# Side-chain swaps in a minibinder against a Bacteroidales phage protein

The target was a phage protein from Bacteroidales, or possibly one domain of it. Its site comprised a helical surface rich in tyrosine and isoleucine, with adjoining loops and strands.

Target sequence: MYKKELKGEIIMPTVLRETYPTAKKEHICEFCACKIQPGQKYVRQTNVYDRTLYDFVTHQECNELAHELMMYDDYDDSGLDGESFRSQLYSYIYDKHIEDIYTNWKFNRYEIVKKVLKELKNE

Starting binder, 68 residues: SRMERLQAVAFELVPLAKEARRRAAEGSEEGAEEAEFLKGQLAVVMNLQFDIAEVLKDRASAKGQRSQ

The binder's first helix initially lay against target I98 and Y102, while its second crossed Y90, Y94 and R109 and reached toward the target's N-terminal region. All complexes were modelled, and all binding outcomes were predicted from them rather than measured. Every swap was made in the binder, and each mutant was compared with the baseline, the best design up to that point.

## A35L

Binder A35, in the second helix, only grazed target Y94. Swapping it for leucine was predicted to impair binding. No reliable pose emerged, perhaps because the larger side chain lacked room.

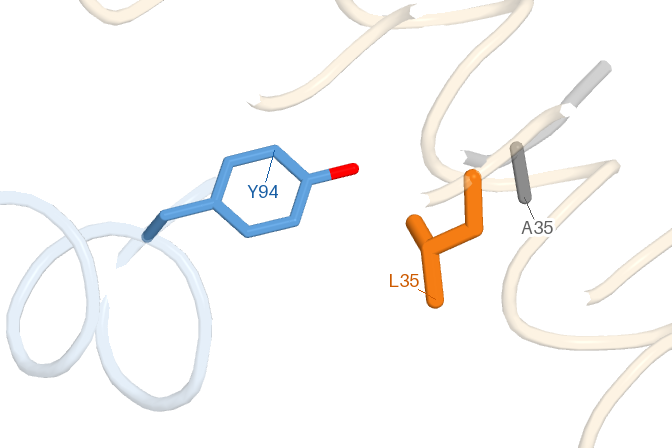
The A35L swap beside target Y94, with the old side chain gray, the new one orange and target residues blue. Each close-up shows one of several predicted models, with close polar atoms joined by dashes; the text counts only contacts that most of the models share.

## V14L and Q65L

In the first helix, V14 rested against target Y102. Near the binder's C terminus, Q65 touched target P13 and V15 and hydrogen-bonded through its backbone to Q45. The double mutant was predicted to bind better and became the baseline.

L14 reached target I98 and I101 as well as Y102, while L65 kept the earlier contacts and added target T14 and N47. Binder Q7 and Q49 made new contacts with Y102, although binder R66 lost its salt bridge to target D73. Broader nonpolar contact may have helped, but neither swap was tested alone.

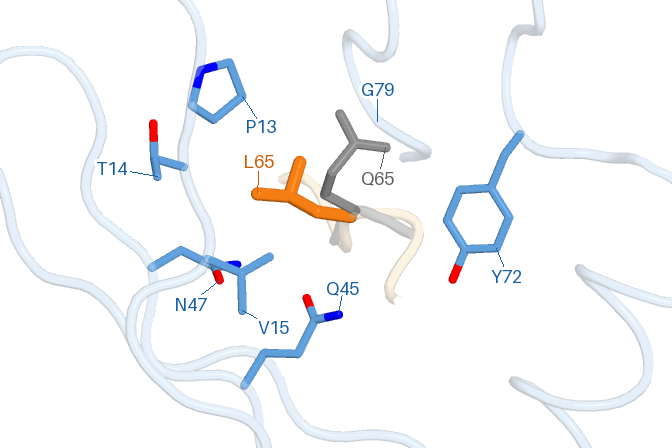
The Q65L swap with target P13, T14, V15, Q45 and N47.

## K18I

K18, in the first helix, lay against target I98 and E99 and formed a salt bridge with the latter. With isoleucine there, predicted binding was essentially unchanged, and the baseline stayed. I18 touched both residues without the charge pair, suggesting that the bridge was dispensable or offset by nonpolar contact.

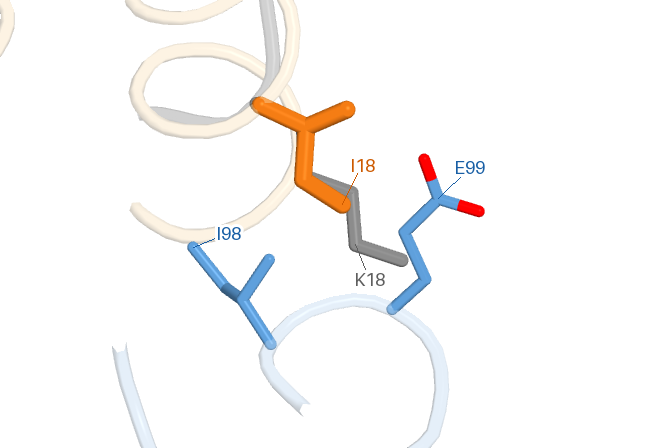
The K18I swap beside target I98 and E99.

## K18R and E54R

This mutant replaced K18, the partner of target E99, together with second-helix E54, which touched target C34 and hydrogen-bonded to N108. It was inferior by the score and had no dependable pose. Reversing the charge at 54, near target K35 and R109, might have been unfavorable, but the swaps could not be separated.

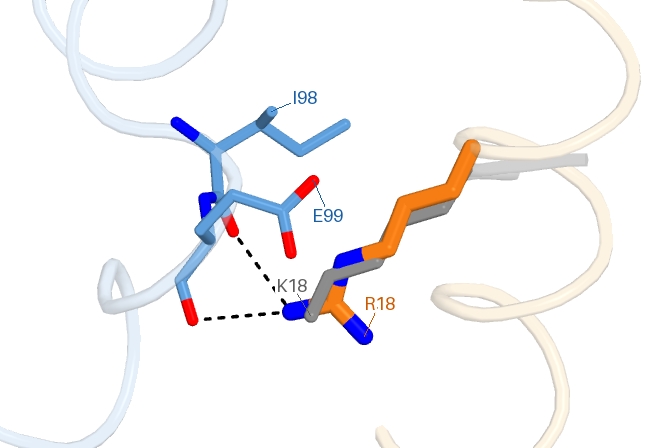
The K18R swap beside target I98 and E99.

## R21Y

First-helix R21 hydrogen-bonded to the backbone of target Y94 and D95 and leaned on Y94 and I98. Tyrosine was predicted to destabilize the complex greatly, leaving its arrangement uncertain. A rigid ring probably could not reproduce arginine's reach and hydrogen bonding.

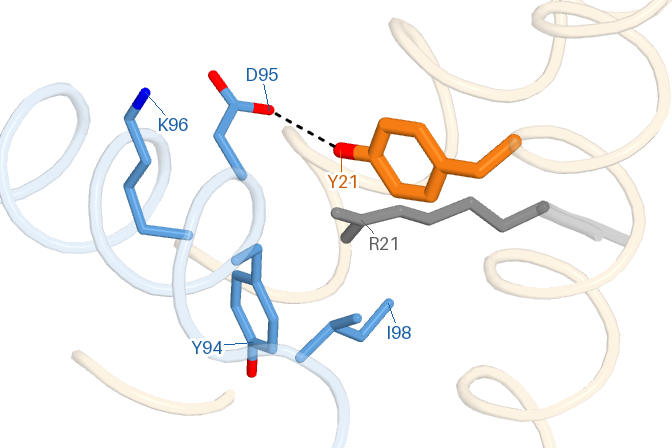
The R21Y swap with target Y94, D95, K96 and I98.

## G64L

G64, near the end of the second helix, shared a backbone hydrogen bond with target L80. The modelled interaction got much stronger with leucine, and this mutant became the baseline.

L64 itself made no lasting target contact. The pose shifted: binder D58 gained a salt bridge to target K35, binder A62 left target Y54 and F56, and binder E54 lost its bond to target N108. Leucine favors helices more than glycine does, so the benefit may have arisen indirectly through the binder's shape.

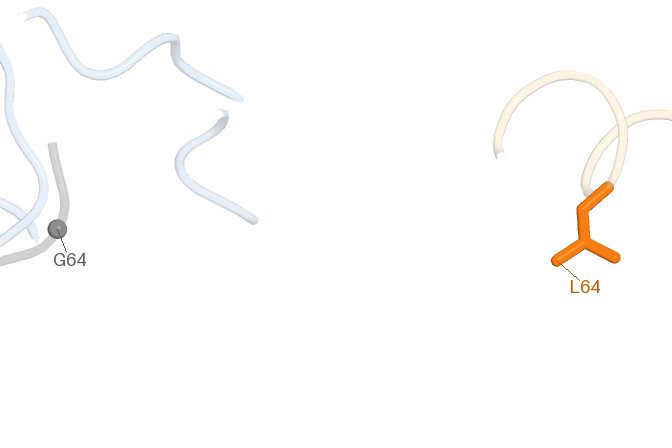
The G64L swap, with the old binder laid onto the new pose and no target residue near enough to draw.

## A53I

A53, in the second helix, sat against target loop residue F107. The isoleucine mutant was predicted to bind worse. I53 touched target N108 instead, suggesting that a bulky, branched side chain fitted poorly beside the aromatic ring.

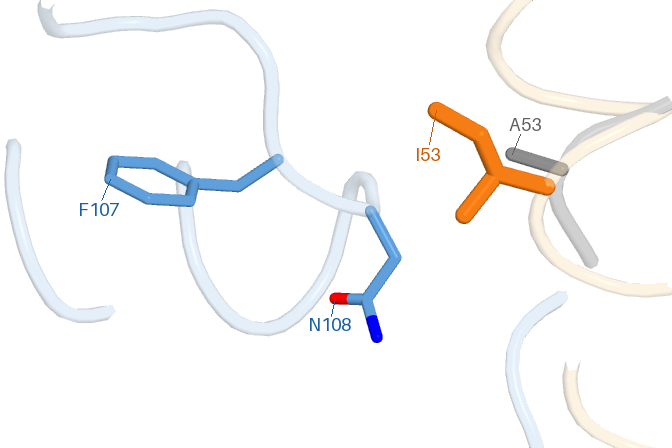
The A53I swap beside target F107 and N108.

## F11L and K18P

Both swaps fell in the first helix, where F11 contacted target Y102 and K18 met I98 and E99. Together they were predicted to impair binding severely, and no convincing pose was found. Proline likely disrupted the helix, although losing the ring at 11 may also have mattered.

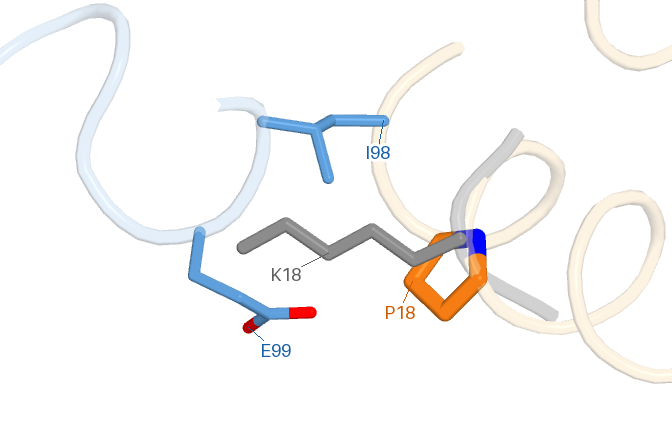
The K18P swap laid onto the baseline pose, beside target I98 and E99.

## A17F and E54A

First-helix A17 brushed target Y94, and second-helix E54 touched target C34. This pair of swaps was far inferior by the score, with no well-defined complex. Crowding by phenylalanine, loss of the glutamate, or both could have been responsible.

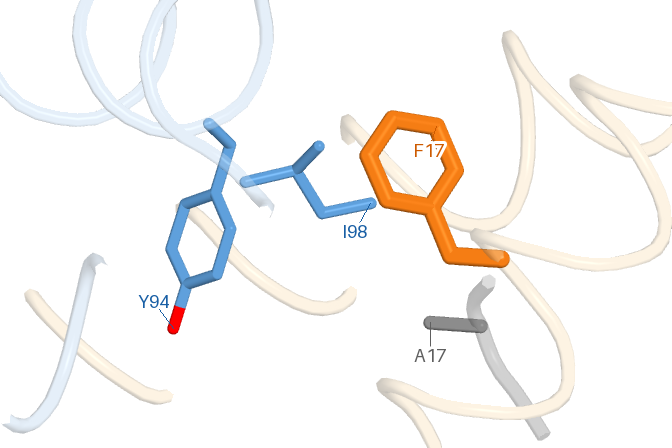
The A17F swap beside target Y94 and I98.

## F50D

F50, midway along the second helix, nestled among target F107, R109 and I112. With aspartate, the modelled interaction got much weaker and the pose could not be assigned reliably. Despite the nearby arginine, a small charged group was probably a poor substitute for a ring in this largely nonpolar setting.

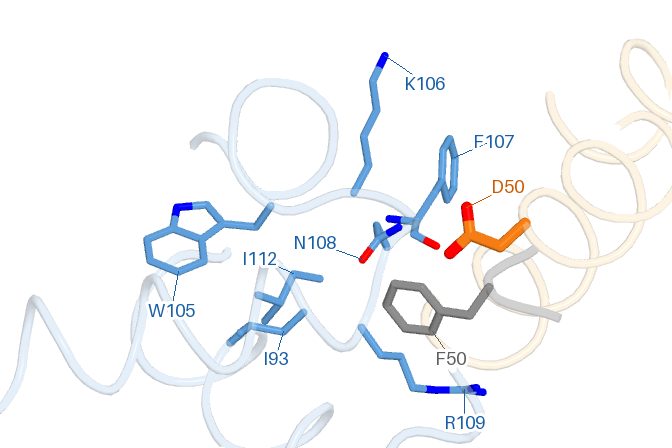
The F50D swap laid onto the baseline pose, with target I93, F107, N108, R109 and I112.

## V45A and D58E

In the second helix, V45 lightly touched target Y102, and D58 formed a salt bridge with target K35. The mutant was predicted to bind far worse.

A45 still skimmed Y102, E58 kept the bridge, and binder K57 gained another with target E111. However, binder Q49 lost its hydrogen bond to Y102, and binder R21 no longer leaned on target Y94. These mixed changes did not clearly explain so large a decline.

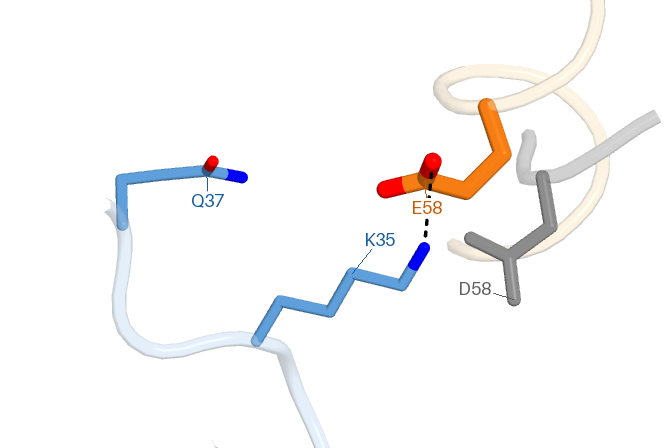
The D58E swap beside target K35 and Q37.

## A10R and A43L

First-helix A10 touched target Y102, while second-helix A43 lay against target Y90 and hydrogen-bonded to it through the backbone. The two swaps were predicted to destabilize the complex considerably.

R10 still met Y102, and L43 contacted target Y90, S91 and Y94, but the pose moved. Binder L14 lost target I101, and binder R21 lost I98. The added bulk at either position may have displaced the first helix.

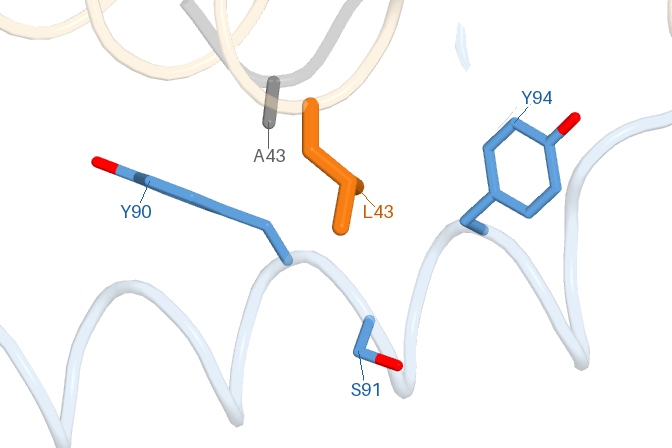
The A43L swap with target Y90, S91 and Y94.

## M46L

Second-helix M46 fitted against target Y90, I101 and Y102. Leucine was predicted to impair binding sharply. It touched the same residues, so the contacts alone gave no explanation; methionine's flexible, unbranched chain may simply have fitted better.

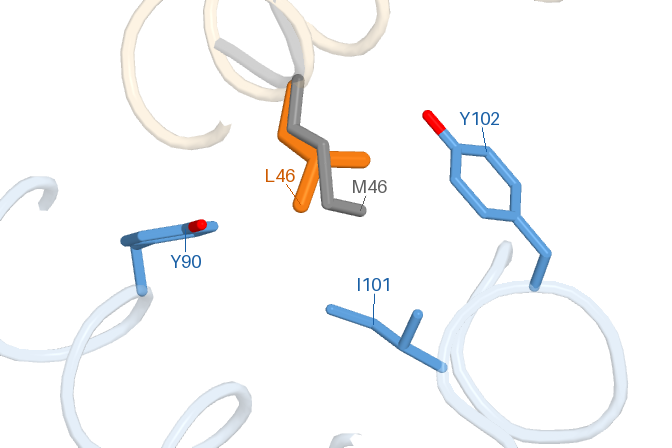
The M46L swap with target Y90, I101 and Y102.

## R21K

This swap kept the positive charge of R21, which had hydrogen-bonded to the target backbone at Y94 and D95. The modelled interaction got weaker. K21 made only glancing contact with target Y94, D95 and I98, although binder M3 gained target F107. Together with R21Y, this suggested a role for arginine's guanidinium group beyond charge or bulk.

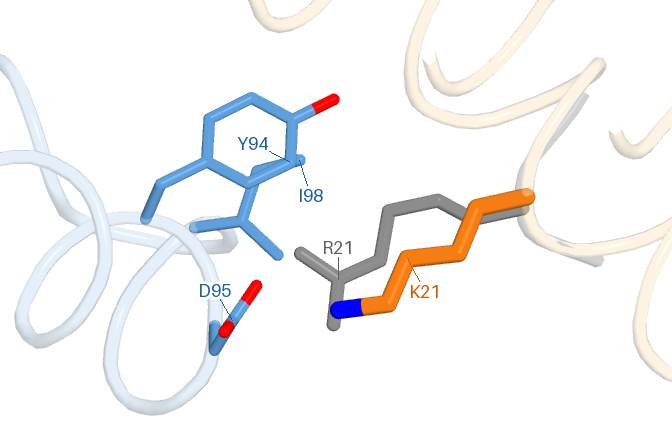
The R21K swap with target Y94, D95 and I98.

## D51W

D51, in the second helix, formed a salt bridge with target R109. The tryptophan mutant was predicted to bind much worse and lacked a trustworthy pose. Removing the charge pair and inserting a large ring could both have contributed.

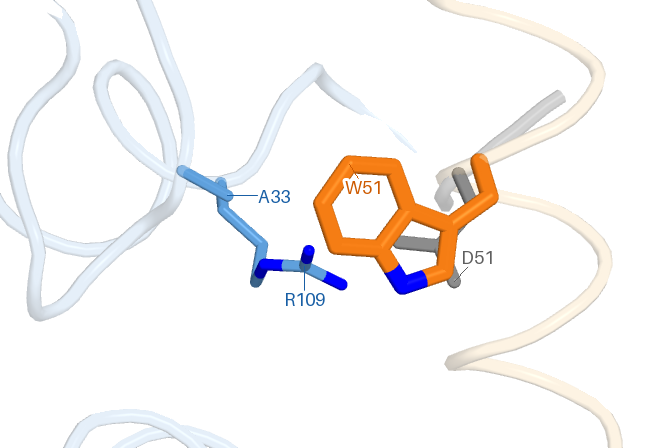
The D51W swap beside target A33 and R109.

## L42F

Second-helix L42 was in marginal contact with target Y90 and Y94. Phenylalanine proved far inferior by the score. F42 settled against Y94, but binder L14 lost target I101, and binder K18 and R21 lost I98. The ring may have wedged the first helix away from the target.

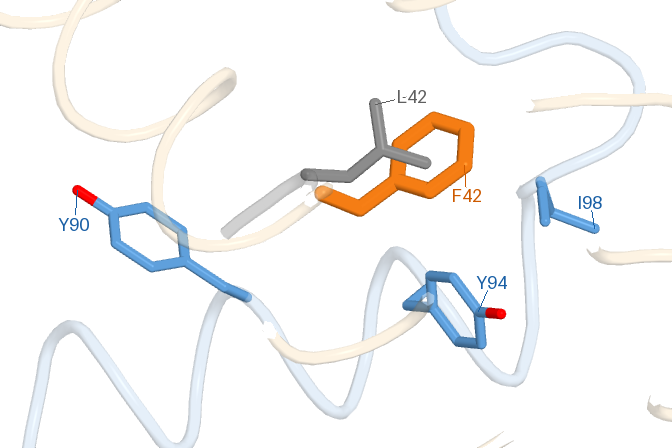
The L42F swap with target Y90, Y94 and I98.

## A43M

Methionine replaced A43, which had touched target Y90 and bonded to it through the backbone. The swap was predicted to improve binding and was carried into the baseline.

M43 spread across target S87, Y90 and S91. Binder L14, L42 and M46 gained contact with target Y102, Y94 and I93, respectively, while L14 lost I101 and binder K18 lost I98 and E99. A flexible chain apparently suited this surface. The earlier leucine at 43 had been paired with A10R, preventing a direct comparison.

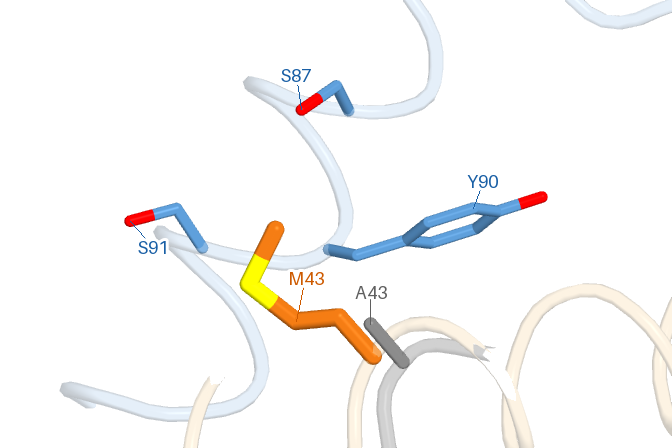
The A43M swap with target S87, Y90 and S91.

## L42V and Q49R

In the second helix, L42 now rested on target Y94, while Q49 touched target Y102 and F107 and hydrogen-bonded to Y102. This mutant was predicted to bind worse.

V42 kept Y94, but R49 retained only a contact with Y102, without the hydrogen bond. Binder F50 also lost target I93, and binder A53 lost F107. A looser fit around the loop was a plausible cause, though neither swap was isolated.

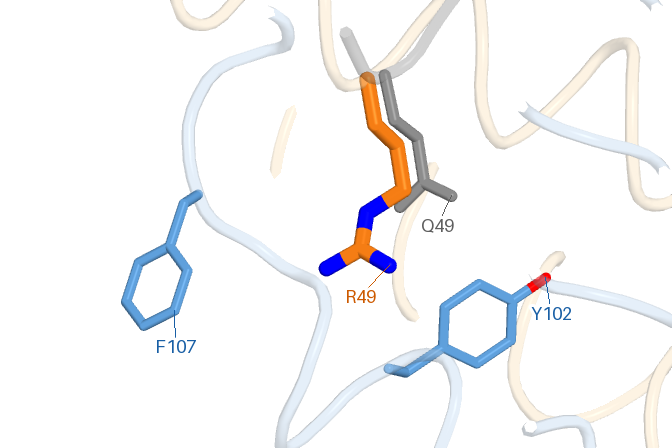
The Q49R swap beside target Y102 and F107.

## The best design and what the target favored

The best design carried V14L, A43M, G64L and Q65L and was predicted to bind far better than the start, with a confidently modelled interface.

Final sequence: SRMERLQAVAFELLPLAKEARRRAAEGSEEGAEEAEFLKGQLMVVMNLQFDIAEVLKDRASAKLLRSQ

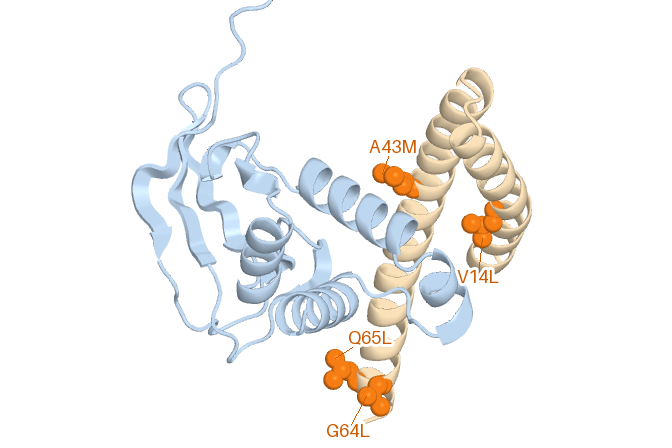
The final complex, with the target pale blue, the binder pale orange and side chains differing from the start as orange spheres.

The predictions favored a nonpolar core on the binder's second helix: an aromatic F50 among target Y90, I93, I101, F107 and I112, flexible methionines at 43 and 46 beside Y90, and leucine at 42 against Y94. A small residue at 53 suited target F107. From the first helix, Q7, A10, F11 and L14 covered target Y102, with L14 also reaching I98.

Polar partners bordered this core. Binder K39, D51 and D58 paired with target D95, R109 and K35, and binder N47 and Q49 hydrogen-bonded to target Y90 and Y102. The predictions also favored arginine at 21 and helix-forming leucine at 64, although neither was among the final interface contacts.

By the same predictions, the changes to avoid were extra bulk at binder positions 35, 42 and 53, leucine at 46, aspartate at 50, tryptophan in place of the acid at 51 and, probably, proline within the first helix.